The binder covers a long stretch of a tetratricopeptide repeat protein, a target built from stacked pairs of helices. This surface mixes aromatic and aliphatic side chains with asparagines and charged groups. The starting binder, 63 residues long, lays two helices and a tail along it.

Target sequence: MSTEKELSDLMVEAYTHQKNGDLSLAIQAWNGLVNHQSIDDNLKANAYLSLGNLHQLQGSDDLAIESMSSAIQANPNSSEAYFCLAYLEQEKENFDSAVGYFEQAIELNNTDSGAFNNLGNCYDRLEKSIEAISAYSQAIALDENYIAAIYNRGNAYIKTAKDDLALKDLNKAIELDANFYQAYYNRGTLLKRMGNMTQSEQDLTKAKQLAQQELEHKTQH

Starting binder: MRERIKRFAKERQEKIIEKFIKYLKSKNVKKEDLEYYLKEVLEAVKEVMKYFFFGEDIKPEDV

Every structure here is modelled, and every verdict on binding is a prediction rather than a measurement. All edits are to the binder, and each design is compared with the working design, the best so far.

## Design 1

Q: What is the predicted impact of Val29Ile/Lys39Glu on binding strength?

A: It decreases sharply, and no reliable pose emerges. Val29, between the helices, only grazes the target. Lys39, in the second helix, forms a salt bridge with target Glu80, so a glutamate there may turn attraction into repulsion. Both edits are dropped.

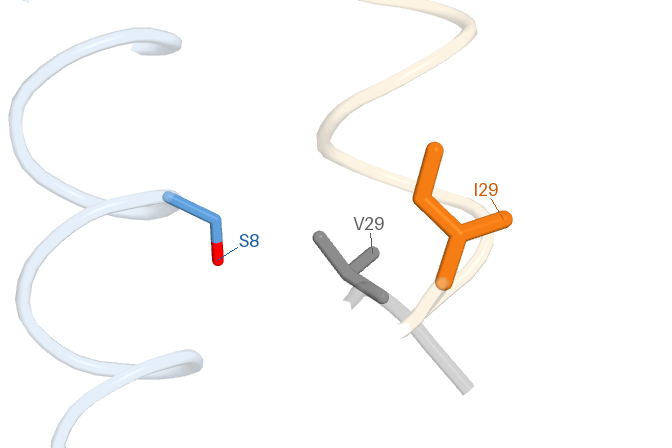
Val29Ile overlaid on the earlier pose near target Ser8, with the old side chain gray, the new one orange and the target blue. Each close-up shows one of several predicted models, with close polar atoms joined by dashes; the discussion ignores those that don't recur across predictions.

## Design 2

Q: Does Lys50Glu/Asp62Glu leave predicted binding unchanged?

A: No, it falls steeply, leaving the pose uncertain. Lys50, late in the second helix, pairs with target Asp143 and hydrogen-bonds to target Ser113. Tail residue Asp62 rests against target Lys159. The charge reversal is the likelier culprit, though untested alone. Neither edit is kept.

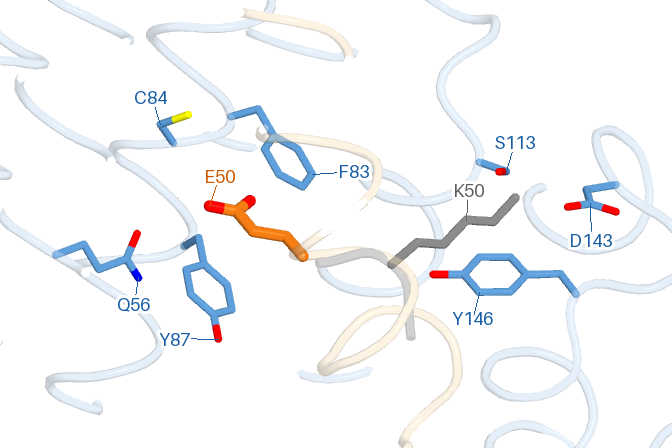
Lys50Glu overlaid on the earlier pose, near target Ser113, Asp143 and Tyr146.

## Design 3

Q: Is Leu24Ile/Lys50Trp/Gly55Gln expected to weaken or strengthen binding?

A: Neither; it holds about steady, in a shifted pose. Trp50 gives up the salt bridge to lie against target Phe83, Asp112 and Gly114. Gln55 hydrogen-bonds to target Asp124, and in the first helix Ile24 trades target Met11 for Ser8. The Lys50 bridge thus seems replaceable in this combination. The working design stays.

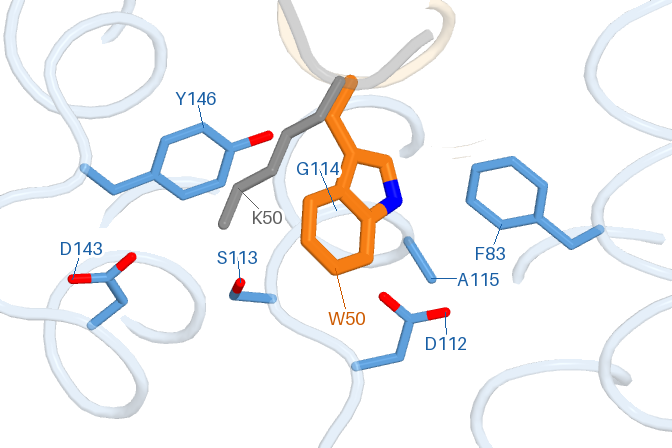
Lys50Trp with target Phe83, Asp112, Gly114 and Asp143.

## Design 4

Q: How does Arg2His/Leu42Ser affect predicted binding strength?

A: It decreases. Leu42, midway along the second helix, nestles against target Asn46 and Leu49, whereas the small, polar serine makes no lasting contact. His2 merely brushes target Glu214. Lost packing at 42 is the plausible cause, and both edits are discarded.

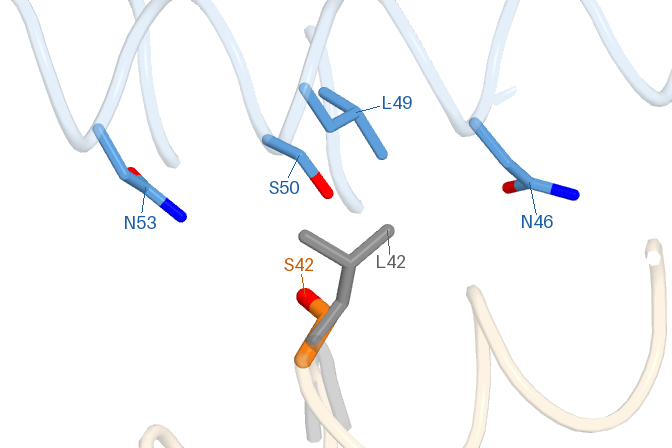
Leu42Ser beside target Asn46 and Leu49.

## Design 5

Q: Does Phe20Ser/Ile21Val/Asp62Ser leave predicted binding unchanged?

A: No, it drops greatly, with no trustworthy pose. In the first helix, Phe20 covers target Met11 and Tyr15, and Ile21 also meets that tyrosine. Shrinking both probably uncovers a hydrophobic patch, although removing Asp62 from beside target Lys159 may contribute. None is kept.

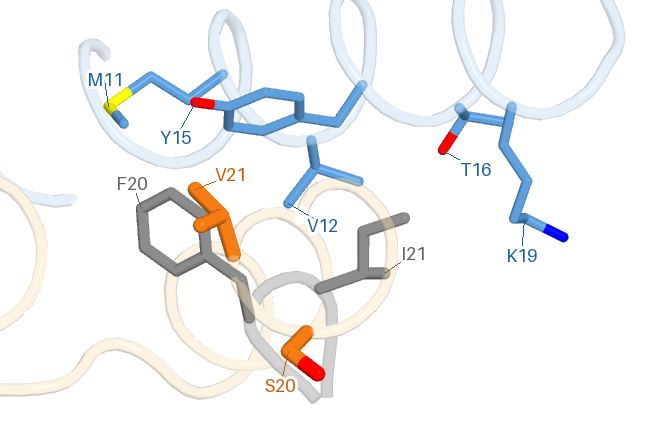
Phe20Ser/Ile21Val overlaid on the earlier pose, near target Met11, Val12 and Tyr15.

## Design 6

Q: Is Lys31Arg/Phe52Gly/Val63Phe expected to weaken or strengthen binding?

A: Strengthen, and the pose shifts. Early in the second helix, Lys31 simply lies against target Glu4 and Asp40; Arg31 forms salt bridges with both and hydrogen-bonds to the backbone of target Ser38. The terminal residue leaves target Thr189 and Arg193 and, as phenylalanine, settles among target Tyr181, Tyr185, Ala207, Lys208 and Ala211, a good setting for a ring. Position 52 has no steady contact either way, though glycine may let the tail turn. No edit can be credited alone. All three enter the working design.

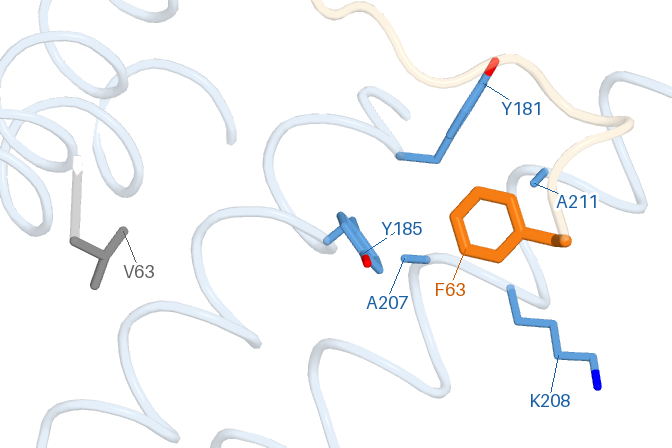
Val63Phe, with the old binder overlaid on the new pose, among target Tyr181, Tyr185, Ala207, Lys208 and Ala211.

## Design 7

Q: What is the predicted impact of Glu3Ala/Phe54Val on binding strength?

A: It is essentially unaffected. Ala3 loses only a faint contact with target Glu214. In the tail, Val54 keeps the phenylalanine's contact with target Asn152, hydrogen-bonds to it through the backbone and reaches target Asp124. A ring seems unnecessary here. The working design stays.

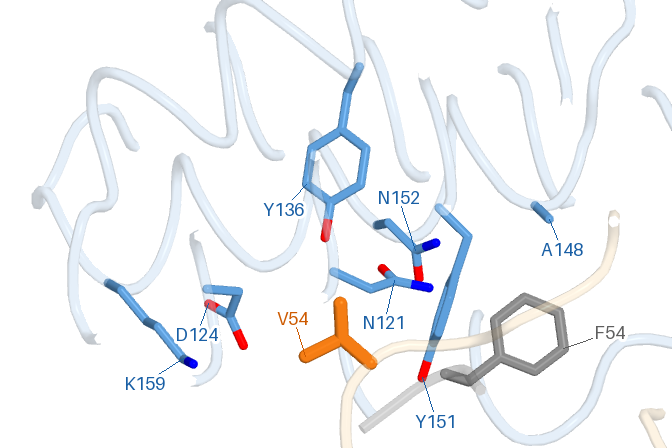
Phe54Val near target Asp124 and Asn152.

## Design 8

Q: Does Arg31Asn/Lys46Asp/Glu56Tyr leave predicted binding unchanged?

A: No, it falls heavily, and the model finds no convincing pose. Asn31 cannot form the arginine's salt bridges. Lys46, in the second helix, lies on target Phe83 and pairs with target Asp112, which an aspartate would probably repel. Glu56 has no steady contact to lose. All are dropped.

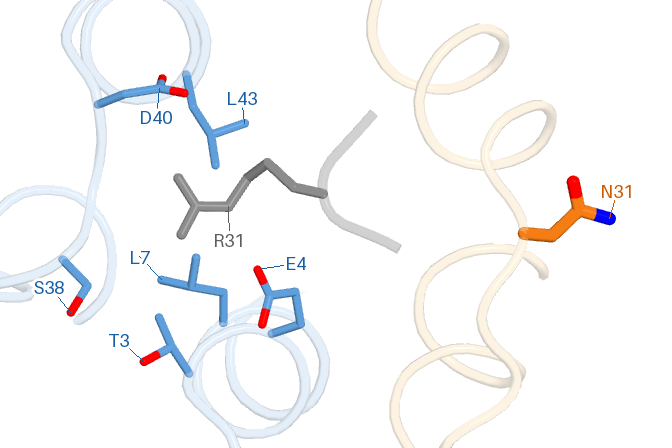
Arg31Asn overlaid on the earlier pose, near target Glu4, Ser38 and Asp40.

## Design 9

Q: Is Val29Gln/Arg31Leu/Leu38Met expected to weaken or strengthen binding?

A: Neither; it barely moves. Leu31 swaps the salt bridges for hydrophobic contact with target Leu43, and Gln29 hydrogen-bonds to target Ser8. Met38 keeps the leucine's place against target Met11, Trp30 and Asn46, adding Ala47. These gains may offset the lost charge, so losing Arg31 need not explain design 8. Nothing is carried forward.

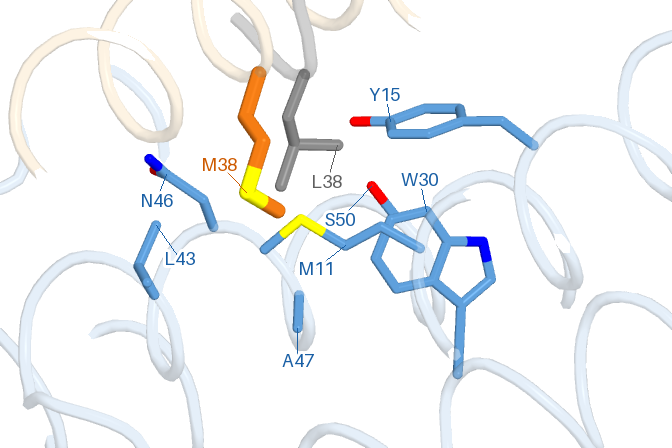
Leu38Met among target Met11, Trp30, Asn46 and Ala47.

## Design 10

Q: How does Met1Arg/Arg7Trp affect predicted binding strength?

A: It decreases greatly. Met1 lies against target Ile147 and Phe180. Arg1 keeps the latter and pairs with target Asp177, while binder Arg4 loses its own bridge to that aspartate. Trp7 makes no lasting contact, and binder Glu18 loses its bridge to target Lys19. These changes only partly explain so large a fall. Both edits are discarded.

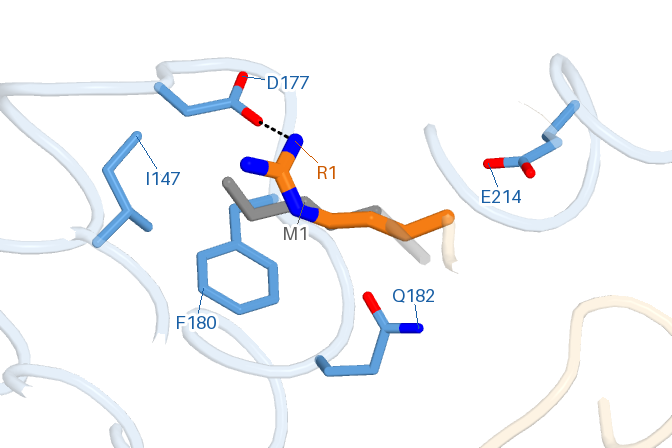
Met1Arg near target Ile147, Asp177 and Phe180.

## Design 11

Q: Does Val29Ile/Lys46Val/Phe54Arg leave predicted binding unchanged?

A: Yes, roughly. Val46 stays on target Phe83 without the bridge to target Asp112, which binder Lys50 takes over. Arg54 pairs with target Asp124 but sits near the like charges of target Arg125 and Lys159. Ile29 touches target Glu4 as well as Ser8, and its tolerance here points toward Lys39Glu as the trouble in design 1. The working design stays.

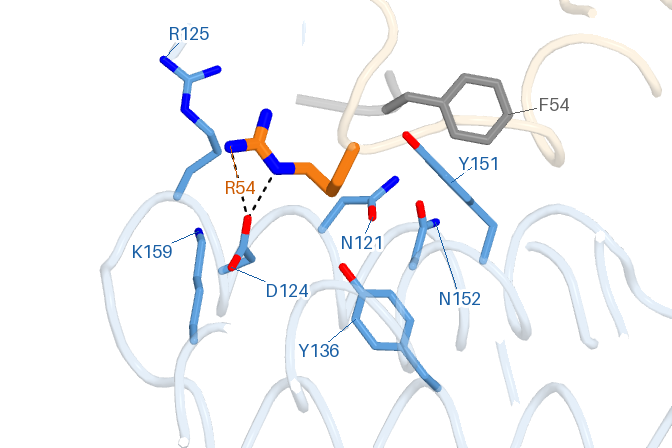
Phe54Arg with target Asp124, Arg125, Asn152 and Lys159.

## Design 12

Q: Is Leu24Phe/Met49Tyr expected to weaken or strengthen binding?

A: Weaken, and the binder adopts a different pose. Met49, in the second helix, lies against target Phe83 and Tyr87 and makes a backbone hydrogen bond to target Asn118; Tyr49 holds none of these. Phe24 exchanges target Val12 for Leu43. Either rigid ring may fit poorly, and neither is kept.

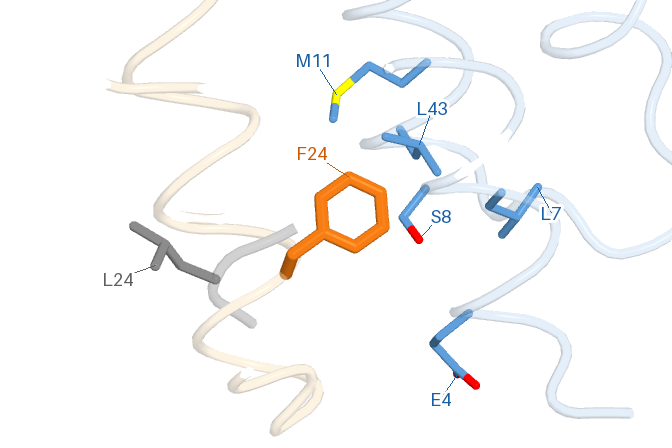
Leu24Phe, with the old binder overlaid on the new pose, near target Ser8, Met11 and Leu43.

## Design 13

Q: What is the predicted impact of Glu43Lys/Phe53Ser/Phe54Trp on binding strength?

A: It is about the same. Lys43 removes a like-charge encounter with target Glu80 but gains no steady partner. Position 53 only skims the target before and after, and Trp54 meets target Asn152 as phenylalanine does. With little gained or lost, the working design stays.

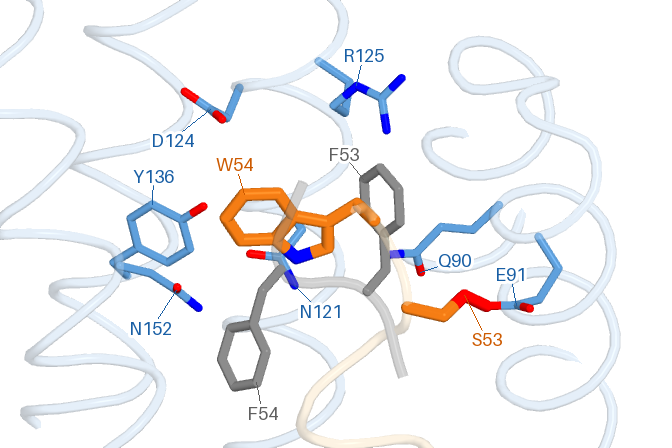
Phe53Ser/Phe54Trp, with the old binder overlaid on the new pose, near target Gln90, Asn121 and Asn152.

## Design 14

Q: Does Glu18Tyr/Lys46Tyr leave predicted binding unchanged?

A: No, it drops sharply, without a dependable pose. The edits remove the salt bridges from Glu18 to target Lys19 and from Lys46 to target Asp112. Since valine is tolerated at 46 in design 11, tyrosine's bulk or the loss of Glu18 may matter more than the charge at 46. Both are dropped.

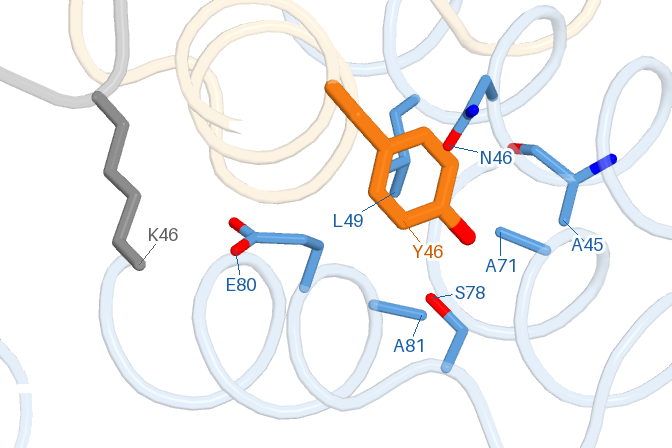
Lys46Tyr overlaid on the earlier pose, near target Asn46, Leu49 and Glu80.

## Design 15

Q: Is Phe53Tyr/Ile58Asp expected to weaken or strengthen binding?

A: Neither; it stays about level. Tyr53 turns a glancing contact into packing against target Ala148, Tyr151, Phe180 and Gln182. Asp58, however, loses the isoleucine's contact with target Tyr185 and its backbone hydrogen bonds, and binder Pro60 and Glu61 lose contacts too. Gain and loss may cancel, and neither edit is kept.

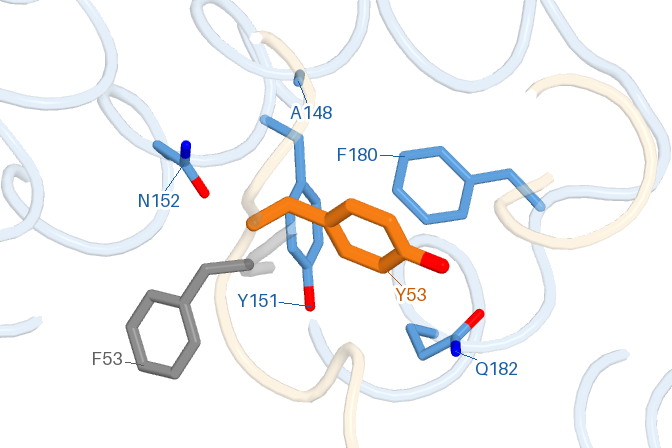
Phe53Tyr, with the old binder overlaid on the new pose, among target Ala148, Tyr151, Phe180 and Gln182.

## Design 16

Q: How does Glu3Met/Arg31Trp/Val45Ala affect predicted binding strength?

A: It decreases. Trp31 spreads over target Thr3, Glu4, Leu7, Asp40 and Leu43 but cannot form salt bridges. Ala45 nearly loses the valine's contact with target Asn53, and Met3 finds no partner. Because leucine is tolerated at 31 in design 9, lost charge is an incomplete explanation; bulk there or thinner packing at 45 may contribute. All are discarded.

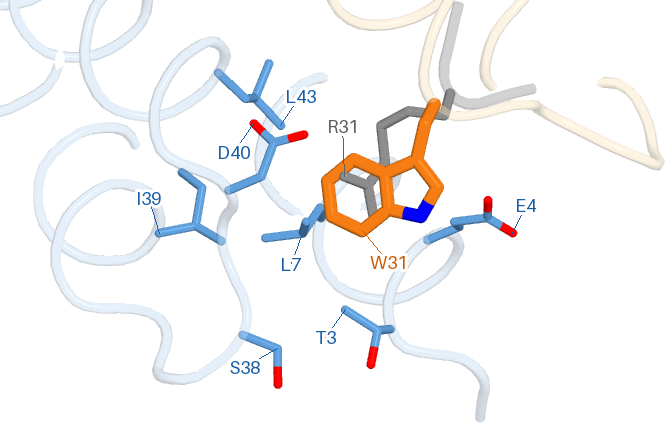
Arg31Trp with target Glu4, Leu7, Asp40 and Leu43.

## Design 17

Q: Does Leu24Ser/Ile58Lys leave predicted binding unchanged?

A: No, it goes up. Ser24 gives up the leucine's contacts with target Ser8, Met11 and Val12 for a backbone hydrogen bond to target Lys5, while binder Phe20 reaches that valine. Lys58 retains the contact with target Tyr185, plausibly through its long carbon chain, and the backbone bond to target Gln182. The contacts do not clearly explain the gain. Both edits enter the working design.

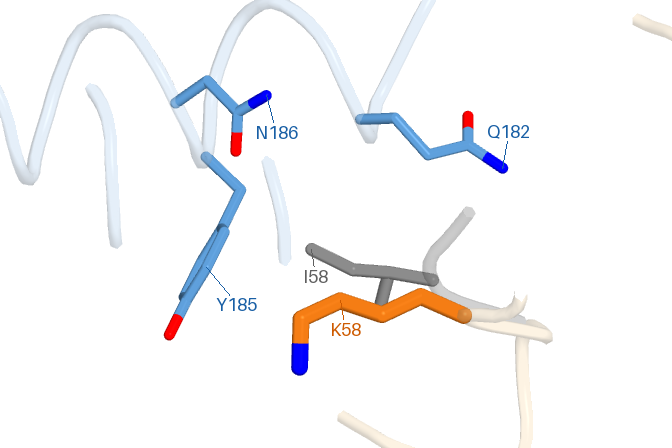
Ile58Lys near target Gln182, Tyr185 and Asn186.

## What this target wants

Design 17 is the best overall, with a confidently modelled interface and far stronger predicted binding than the start. It carries Leu24Ser/Lys31Arg/Phe52Gly/Ile58Lys/Val63Phe.

Final binder: MRERIKRFAKERQEKIIEKFIKYSKSKNVKREDLEYYLKEVLEAVKEVMKYGFFGEDKKPEDF

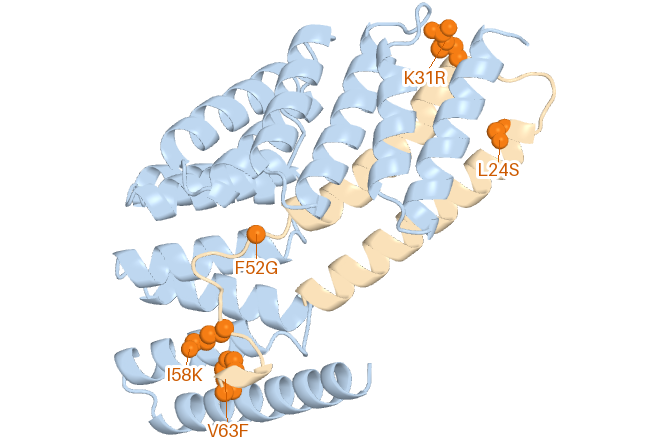
The final complex, with the target pale blue, the binder pale orange and the side chains that differ from the start as orange spheres.

Most evidence comes from combined edits, so single-position preferences are inferences. Along the binder's helices, the predictions favor hydrophobic side chains: Phe20 and Ile21 over the patch of target Met11, Val12 and Tyr15, leucine or methionine at 38 by target Trp30, Leu42 by target Leu49, and flexible Met49 against target Phe83 and Tyr87. They also favor complementary charges, with Arg31 facing target Glu4 and Asp40, Lys46 facing target Asp112, and Glu18 facing target Lys19, although smaller aliphatic residues can stand in at 31 and 46.

In the tail, the favored arrangement has Gly52 offering its backbone to target Asn117, Asn121 and Asn152, a side chain with enough hydrocarbon at 58 to lie on target Tyr185, and an aromatic ring at 63 by target Tyr181 and Tyr185. Positions 53 and 54 accept varied side chains, and 24 can be small.

The predictions argue against acids at 39, 46 and 50, near the target's own acidic groups, and against shrinking the side chains at 20 and 42. They also discourage replacing Met1 and Arg7 with arginine and tryptophan, or placing bulky rings at 18, 24, 31, 46 and 49.